# Side-chain replacements in a minibinder against a GYD domain

The binder covers a surface of the target where the edge of a β-strand runs beside an α-helix. The strand offers backbone groups for pairing, and the helix presents a mixture of small, hydrophobic and charged side chains. The target belongs to the GYD domain superfamily, and the binder is a 73-residue miniprotein. All structures and all gains or losses in binding described here are computed predictions, with no experimental confirmation.

Target sequence: MALYVMLTALTSEGRRTLKERPERIKEVNQEVEKMGVKILQQYAVLGPYDFVNILDAPNNEVISKVAVELGSRGTIQTTTLPALPIDDFIQAVKK

Starting binder sequence: SNLIPVNVELVYRDENGKEHVFSTIVLPAKSVLEALRILLKFAEEALPYAKGKYKEALREFIEASRKAIEELS

Folding the sequences together gives this model.
């Protein structure tokens, strides 16, 4: 089990789809969870990204499948980063 | 831990030949070879469903990854 931050930015096609059918976001969430990723938190944000997702995935294979599949649809650009809870990071630095 | 962060960018080319990153994936992996093998598998699985410039991008990534894996192994 590992944590990831997935930052997404809508493409022009993605923005058009969202305007026409905003409920598509929840459909994509269900597809992602069927692949074995748990979406712990999800936010729409302002700035160079449109959404921030905090994800829980069992391994590299599952998160990679999601990242490649979502990124190749042409509706979003994805950035997927492994993450540590801040307490774990602090302990790692102190060693 | 034997894991290193491997940063992989998937890119497509526009009509002017300019590259655009459509996915950046950082994987904690034992090696670049391991990370490439994982991403190659899922690029191959995604390829039949991809269209246009994204399908071209996946083909290019698959070809480059297979070559790199051969050179590194």
């Amino acid at each position: 089990m590992a944590l990831y931050v997935m930052l997404t930015a809508l493409t022009s096609e993605g923005r058009r789809t969202l305007k026409e059918r905003p409920e598509r976001i929840k459909e994509v969430n269900q597809e992602v969870e069927k692949m074995g990723v748990k979406i712990l938190q999800q936010y729409a944000v302002l700035g160079p990204y449109d959404f921030v997702n905090i994800l829980d995935a069992p391994n590299n294979e599952v998160i990679s499948k999601v990242a490649v599949e979502l990124g190749s649809r042409g509706t979003i650009q994805t950035t997927t980063l492994p993450a540590l809870p801040i307490d774990d990071f602090i302990q790692a630095v102190k060693k | 831990s034997n894991l290193i962060p491997v940063n992989v960018e998937l890119v497509y080319r526009d009509e002017n030949g300019k590259e655009h990153v459509f996915s950046t994936i950082v994987l904690p992996a034992k090696s670049v070879l391991e990370a490439l093998r994982i991403l190659l598998k899922f690029a191959e699985e995604a390829l039949p469903y991809a269209k246009g410039k994204y399908k071209e991008a996946l083909r290019e990534f698959i070809e480059a990854s297979r070559k790199a894996i051969e050179e590194l192994s």

In the starting model, the binder's second strand pairs with the target's strand, using the backbones of F22, T24 and V26 to hydrogen-bond with target T78 and T80. Binder I38 and F42, on the first helix, lie against the target helix between N60 and V68. Binder Y54, on the second helix, reaches target S72 and G74.

Each variant is built from, and compared with, the best design up to that point, called the parent sequence. Replacements always refer to the binder.

## 1. S23->P, F42->L and Y54->D

The predicted effect of combining S23->P, F42->L and Y54->D is strongly negative, and the starting design remains the parent sequence. The variant cannot be placed reliably on the target.

In the parent, binder S23 hydrogen-bonds to target T78, F42 spans target E61, S64, K65 and V68, and Y54 rests against target S72 and G74. Proline removes the serine hydroxyl and fits poorly within a β-strand. Leucine covers less surface than phenylalanine, and aspartate substitutes a short, charged group for a ring. Any of these could contribute to the loss.

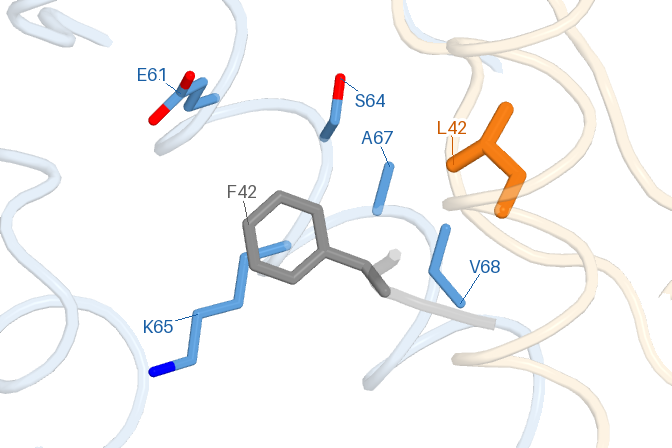
F42->L near target E61, S64, K65, A67 and V68, with the variant overlaid on the parent's pose and the old side chain in gray, the new one in orange and target residues in blue. Here and below, any dashes link polar atoms that lie close in one sampled model; some don't hold up in repeat predictions, and the text doesn't count them.

## 2. P28->V and I38->V

With P28->V and I38->V, the binder is predicted to bind much more weakly, and both replacements are discarded. No dependable model of the complex emerges.

Binder P28, at the end of the second strand, makes a backbone hydrogen bond to target N60 and lies against target P82. Binder I38 contacts target N60 and E61. Both replacements therefore disturb the same end of the interface, one freeing the backbone from the proline ring and the other removing a carbon. Their effects cannot be separated.

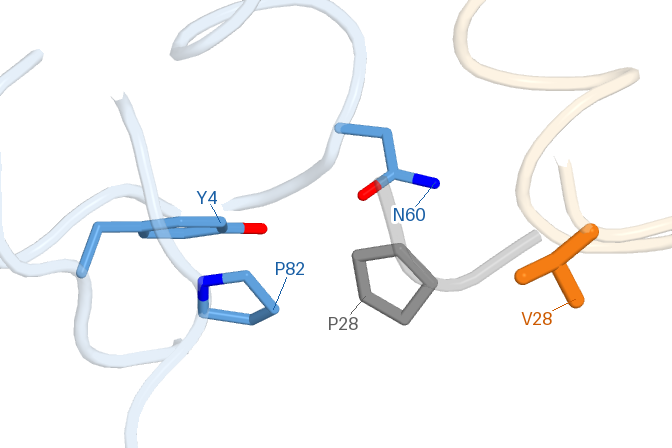
P28->V beside target Y4, N60 and P82, with the variant overlaid on the parent's pose.

## 3. I25->L, L27->V and L58->A

Together, I25->L, L27->V and L58->A have a large negative predicted effect, so the parent sequence is unchanged. The variant's position on the target is uncertain.

In the parent, binder I25 sits against target A67, L27 meets target N60, and L58 only grazes target S72. All three positions stay hydrophobic, but the first changes its branching and the other two shrink. The result suggests that shape and volume matter in this group, beyond hydrophobicity alone.

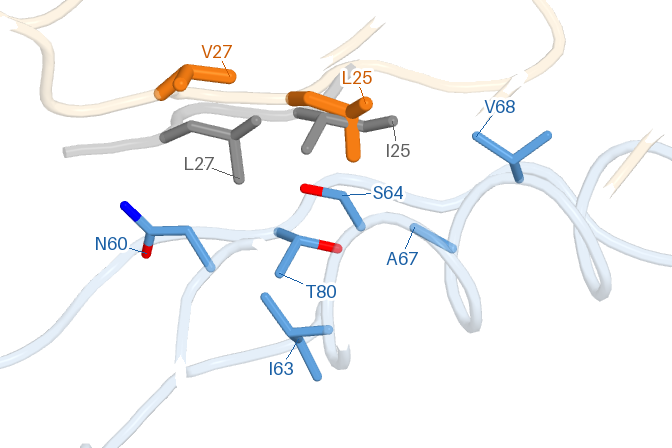
I25->L and L27->V with target N60, I63, S64, A67, V68 and T80.

## 4. A43->T

The A43->T variant is predicted to bind more tightly and becomes the parent sequence.

Alanine at this position in the binder's first helix hardly reaches target V68, whereas threonine makes a definite contact with it. The extra methyl group suits a valine neighbor and probably fills a small gap between the two helices.

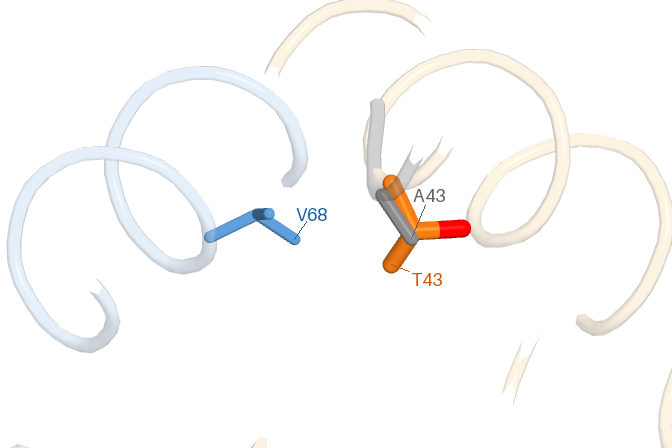
A43->T next to target V68.

## 5. P28->L

For P28->L, the predicted effect is strongly negative, and proline is retained. The modelling yields no trustworthy binding arrangement.

In the parent, binder P28 bonds through its backbone to target N60 and contacts target P82. Leucine could in principle do both, although it is bulkier and constrains the backbone less. Without a reliable complex, the contacts do not explain the loss.

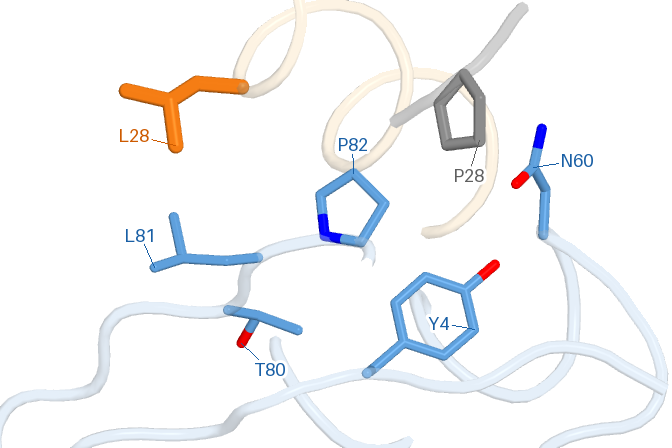
P28->L with target Y4, N60, T80, L81 and P82, the variant superimposed on the parent's pose.

## 6. V21->Q and A57->G

The pair V21->Q and A57->G has a positive predicted effect, and both replacements are carried forward.

Binder position 21, on the second strand, only brushes target Q77 before and after the change. Position 57, in the second helix, has no consistent target contact in either form. The differences lie elsewhere: binder L10 and F42 gain contact with target V68, and binder F22 engages target S72 as Y54 loses it. A small adjustment in how the binder sits may account for the gain, but neither replacement can be credited alone.

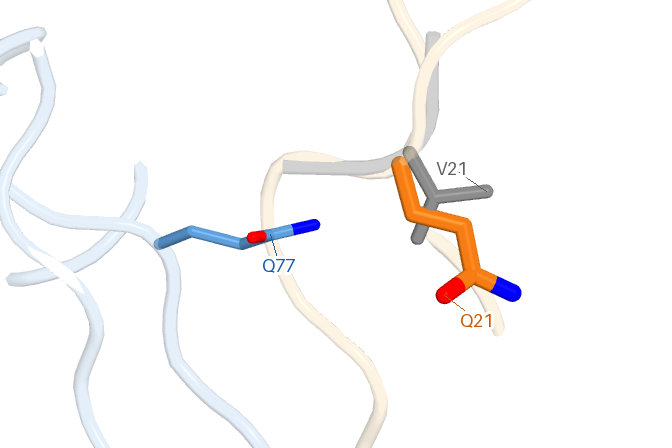
V21->Q beside target Q77.

## 7. L27->F and F42->W

Introducing L27->F and F42->W gives a variant predicted to bind far more weakly, and it is set aside. Its placement on the target is unresolved.

Binder L27 in the parent lies against target N60, while F42 already covers target E61, S64, K65 and V68. Both replacements add aromatic bulk facing the target helix. Crowding is a plausible cause, though it could arise at either position or both.

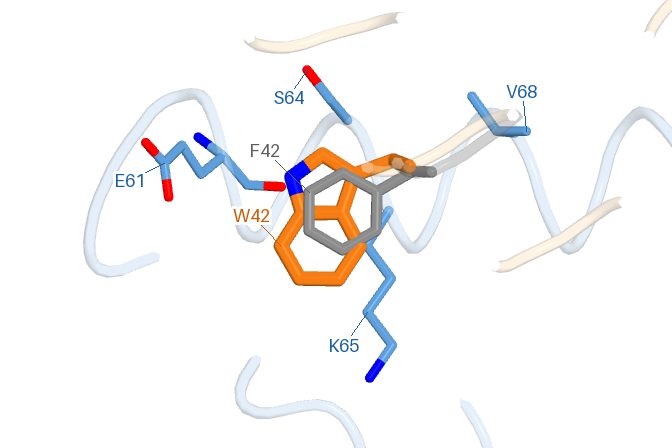
F42->W with target E61, S64, K65 and V68.

## 8. F42->Y

The predicted effect of F42->Y is positive, and tyrosine enters the parent sequence.

Phenylalanine here contacts target E61, S64, K65 and V68, whereas tyrosine's contacts narrow to the charged pair, E61 and K65. The gain thus comes without broader coverage. A likely reason is that the ring still lies along the nonpolar stems of these side chains, while its hydroxyl better suits their charged ends. No new hydrogen bond is established in this model.

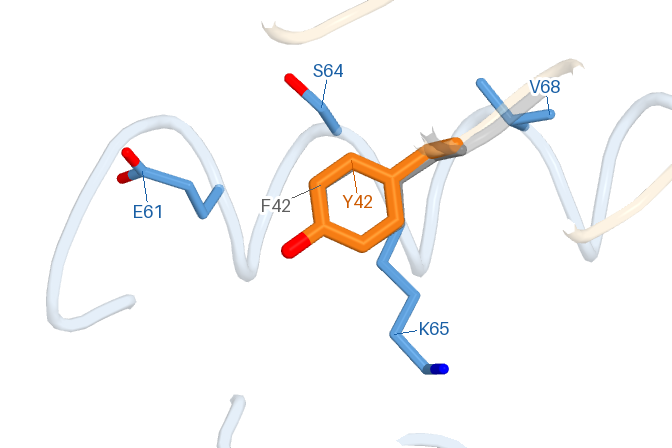
F42->Y with target E61, S64, K65 and V68.

## 9. P28->L

Applied to the updated parent sequence, P28->L is predicted to make binding much weaker and is not adopted.

As in variant 5, the parent's proline engages target N60 and P82, and the leucine variant has no credible placement. The replacements accepted since then, at binder positions 21, 42 and 57, are evidently not enough to change that result.

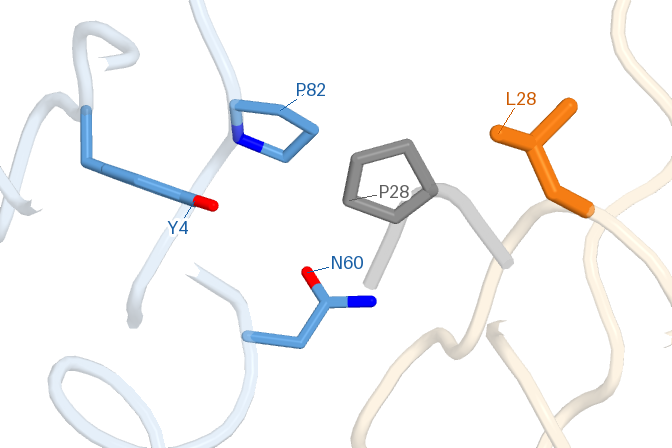
P28->L near target Y4, N60 and P82, with the variant superimposed on the parent's pose.

## 10. V11->R

With V11->R, the binder is predicted to bind more weakly, so valine stays.

Neither residue at this position in the binder's first strand contacts the target consistently. Binder Y42 even gains a hydrogen bond to target E61, so the contacts do not account for the decline. Valine favors β-structure more than arginine does, and an indirect effect on the binder's sheet is possible.

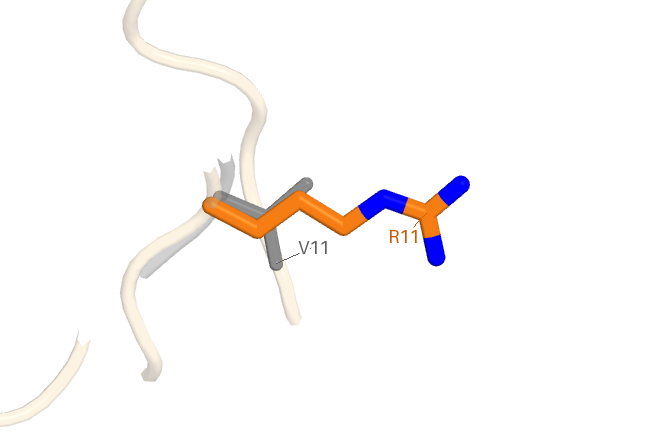
V11->R, with no target residue close enough to be drawn.

## 11. L10->F

The replacement L10->F has a strongly negative predicted effect and is dropped.

Both leucine and phenylalanine reach target V68 from the binder's first strand. With the ring present, however, binder T43 loses its contact with that valine, and binder E45 loses a salt bridge to target K65. Binder Y54 and L58 gain contact with target S72. This pattern suggests that the larger side chain pushes the first helix away from the target, at a cost the new contacts do not repay.

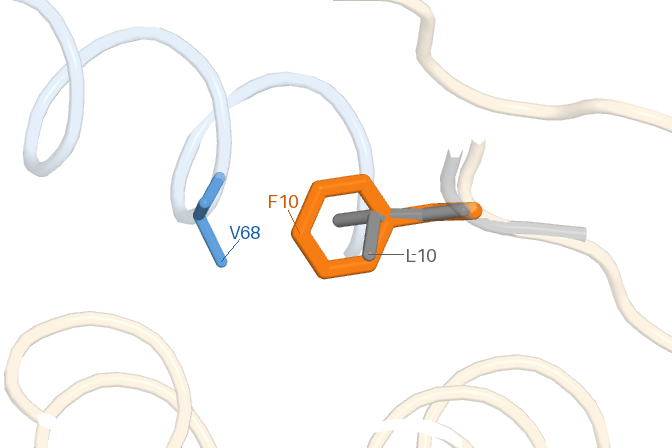
L10->F against target V68.

## 12. L27->V

The L27->V variant is predicted to bind far more weakly, and the parent sequence keeps leucine.

Leucine rests against target N60, while the shorter valine makes only glancing contact with target N60 and S64. Binder P28 gains contact with target N60, but binder I38 loses it, and binder L39 separates from target S64. Leucine's reach appears to support the packing around it. This replacement is damaging by itself here and may have contributed to the loss in variant 3.

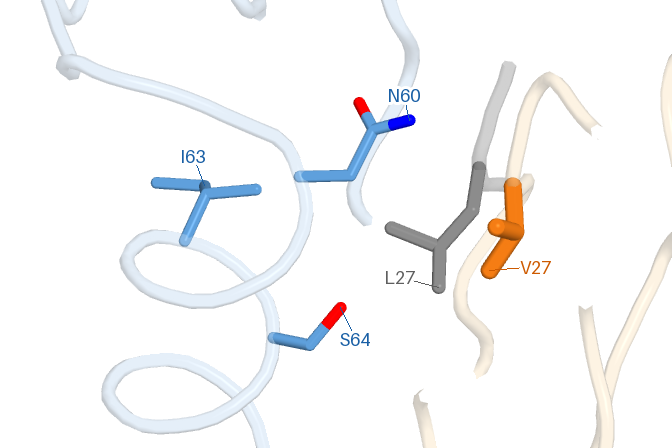
L27->V with target N60, I63 and S64.

## 13. I25->A

A large negative effect is predicted for I25->A, which is not carried forward.

Isoleucine extends from the binder's second strand to target A67. Alanine loses that contact and only skims target T80. Binder T24 trades packing against target T79 for a hydrogen bond to it, while binder L39 loses target S64 and binder E45 loses its salt bridge to target K65. Because target A67 is so small, the binder probably has to supply the volume here, and an alanine leaves a gap.

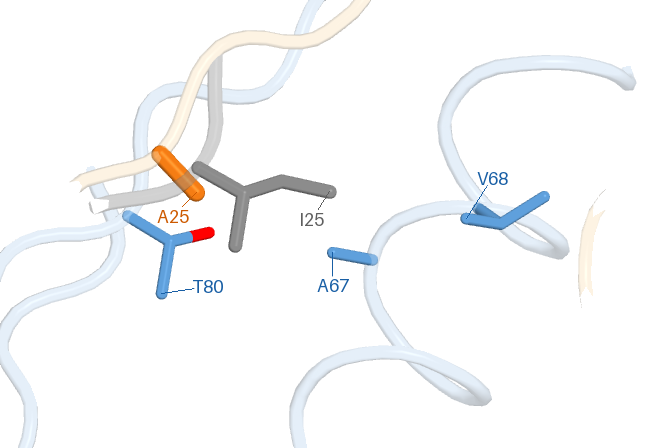
I25->A with target A67, V68 and T80.

## 14. F22->L and L58->F

Combining F22->L with L58->F has a negative predicted effect, and neither replacement is kept.

Binder F22 lies over target G71 and S72 and pairs its backbone with target T78. Leucine gives up these interactions, retaining only slight contact with target Q77 and T78. In the second helix, F58 contacts target V68 and S72, where leucine merely grazed S72.

The surrounding interface rearranges. Binder Y42 replaces L10 and T43 against target V68, binder I25 shifts from target A67 to T80, and binder K51 gains a backbone hydrogen bond with target S72. A ring at position 58 apparently does not substitute for one at 22, whose flat face suits the surface left open by a glycine. Neither replacement is tested alone.

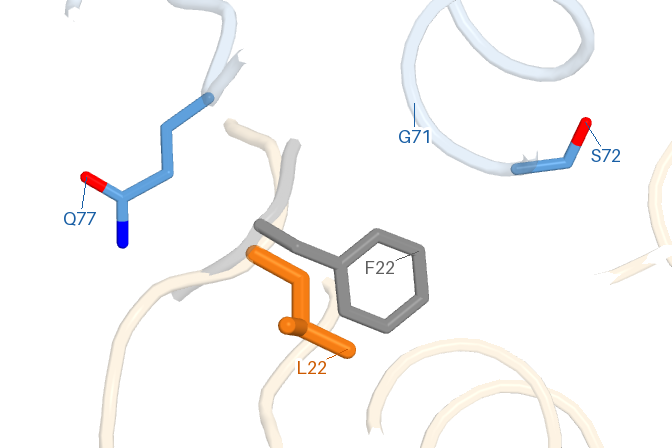
F22->L with target G71, S72 and Q77.

## 15. S23->A, P28->A and T43->G

The variant carrying S23->A, P28->A and T43->G is predicted to bind much more weakly, leaving the parent sequence in place.

Each replacement trims an interaction. Binder A23 lacks the hydroxyl that bonded to target T78. Binder A28 keeps the backbone bond to target N60 but no longer reaches target P82, and binder G43 makes little contact with target V68. The contact between binder L39 and target S64 also disappears, as does the salt bridge between binder E45 and target K65. The decline may be cumulative, and glycine could also loosen the first helix.

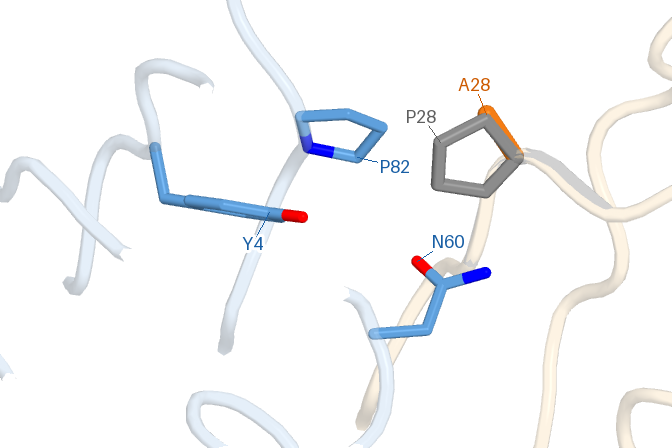
P28->A with target Y4, N60 and P82.

## 16. N7->E, P28->L and L33->K

The predicted effect of N7->E, P28->L and L33->K together is positive, and all three join the parent sequence.

Binder L28 preserves proline's backbone hydrogen bond to target N60 and its contact with target P82. Position 7, in the first strand, and position 33, in the first helix, have no steady contact with the target before or after replacement.

Variant 9 carries P28->L alone on the same parent and is predicted to bind much more weakly, so the difference lies with N7->E, L33->K or both. The added charges may favor the binder's fold or its presentation to the target, but the interface contacts do not reveal a mechanism.

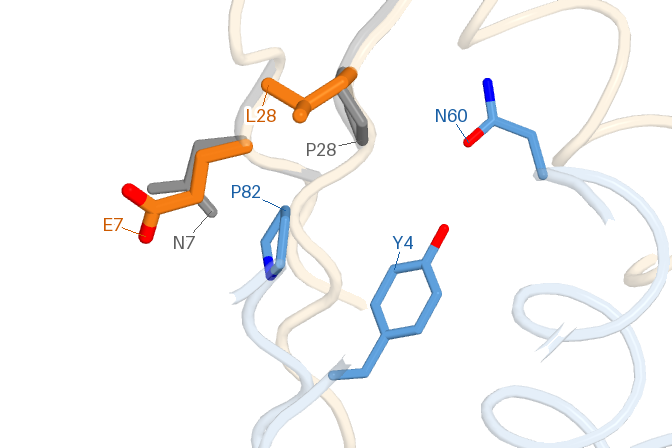
P28->L and N7->E, shown with target Y4, N60 and P82.

## The final design

Variant 16 is the best design overall and is predicted to bind far more tightly than the starting design. It carries N7->E, V21->Q, P28->L, L33->K, F42->Y, A43->T and A57->G.

Final binder sequence: SNLIPVEVELVYRDENGKEHQFSTIVLLAKSVKEALRILLKYTEEALPYAKGKYKEGLREFIEASRKAIEELS

Its interface is modelled with confidence and retains the original strand pairing. In this model, binder Q21 hydrogen-bonds to target Q77 and to the backbone of target T78, and binder Y42 contacts target S64 as well as E61 and K65.

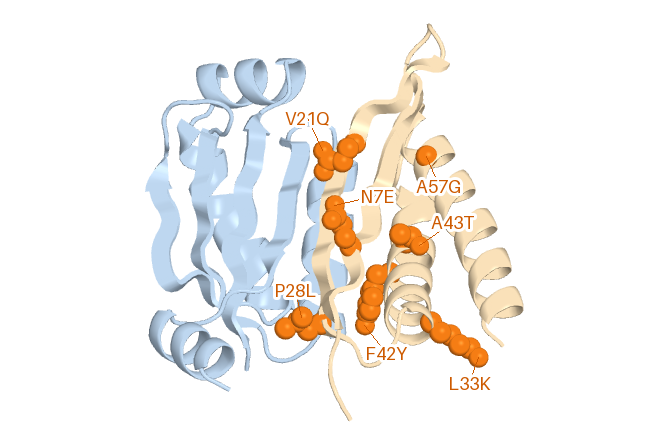
The final complex, with the target in pale blue, the binder in pale orange and the side chains that differ from the start as orange spheres.

## What the target wants from a binder

The predictions favor a binder strand that pairs with target T78 and T80 through positions 22, 24 and 26, with closely fitted side chains against the adjacent helix. The preferred arrangement places phenylalanine at 22 over target G71 and S72, isoleucine at 25 against target A67, and leucine at 27 against target N60. Serine at 23 and glutamine at 21 provide polar partners for target T78 and Q77, although their individual contributions are not isolated.

Target V68 is best served by the moderate bulk of binder L10 and T43, and the charged patch at target E61 and K65 favors tyrosine at 42. At position 28, proline or leucine reaches target P82 while the backbone bonds to target N60, but leucine is favored only in the company of binder E7 and K33.

The predictions argue against shortening binder positions 25 or 27, enlarging position 10 to phenylalanine, or placing arginine at 11. They also disfavor the combinations that put proline in the pairing strand, add aromatic bulk at both 27 and 42, or move the ring from 22 to 58.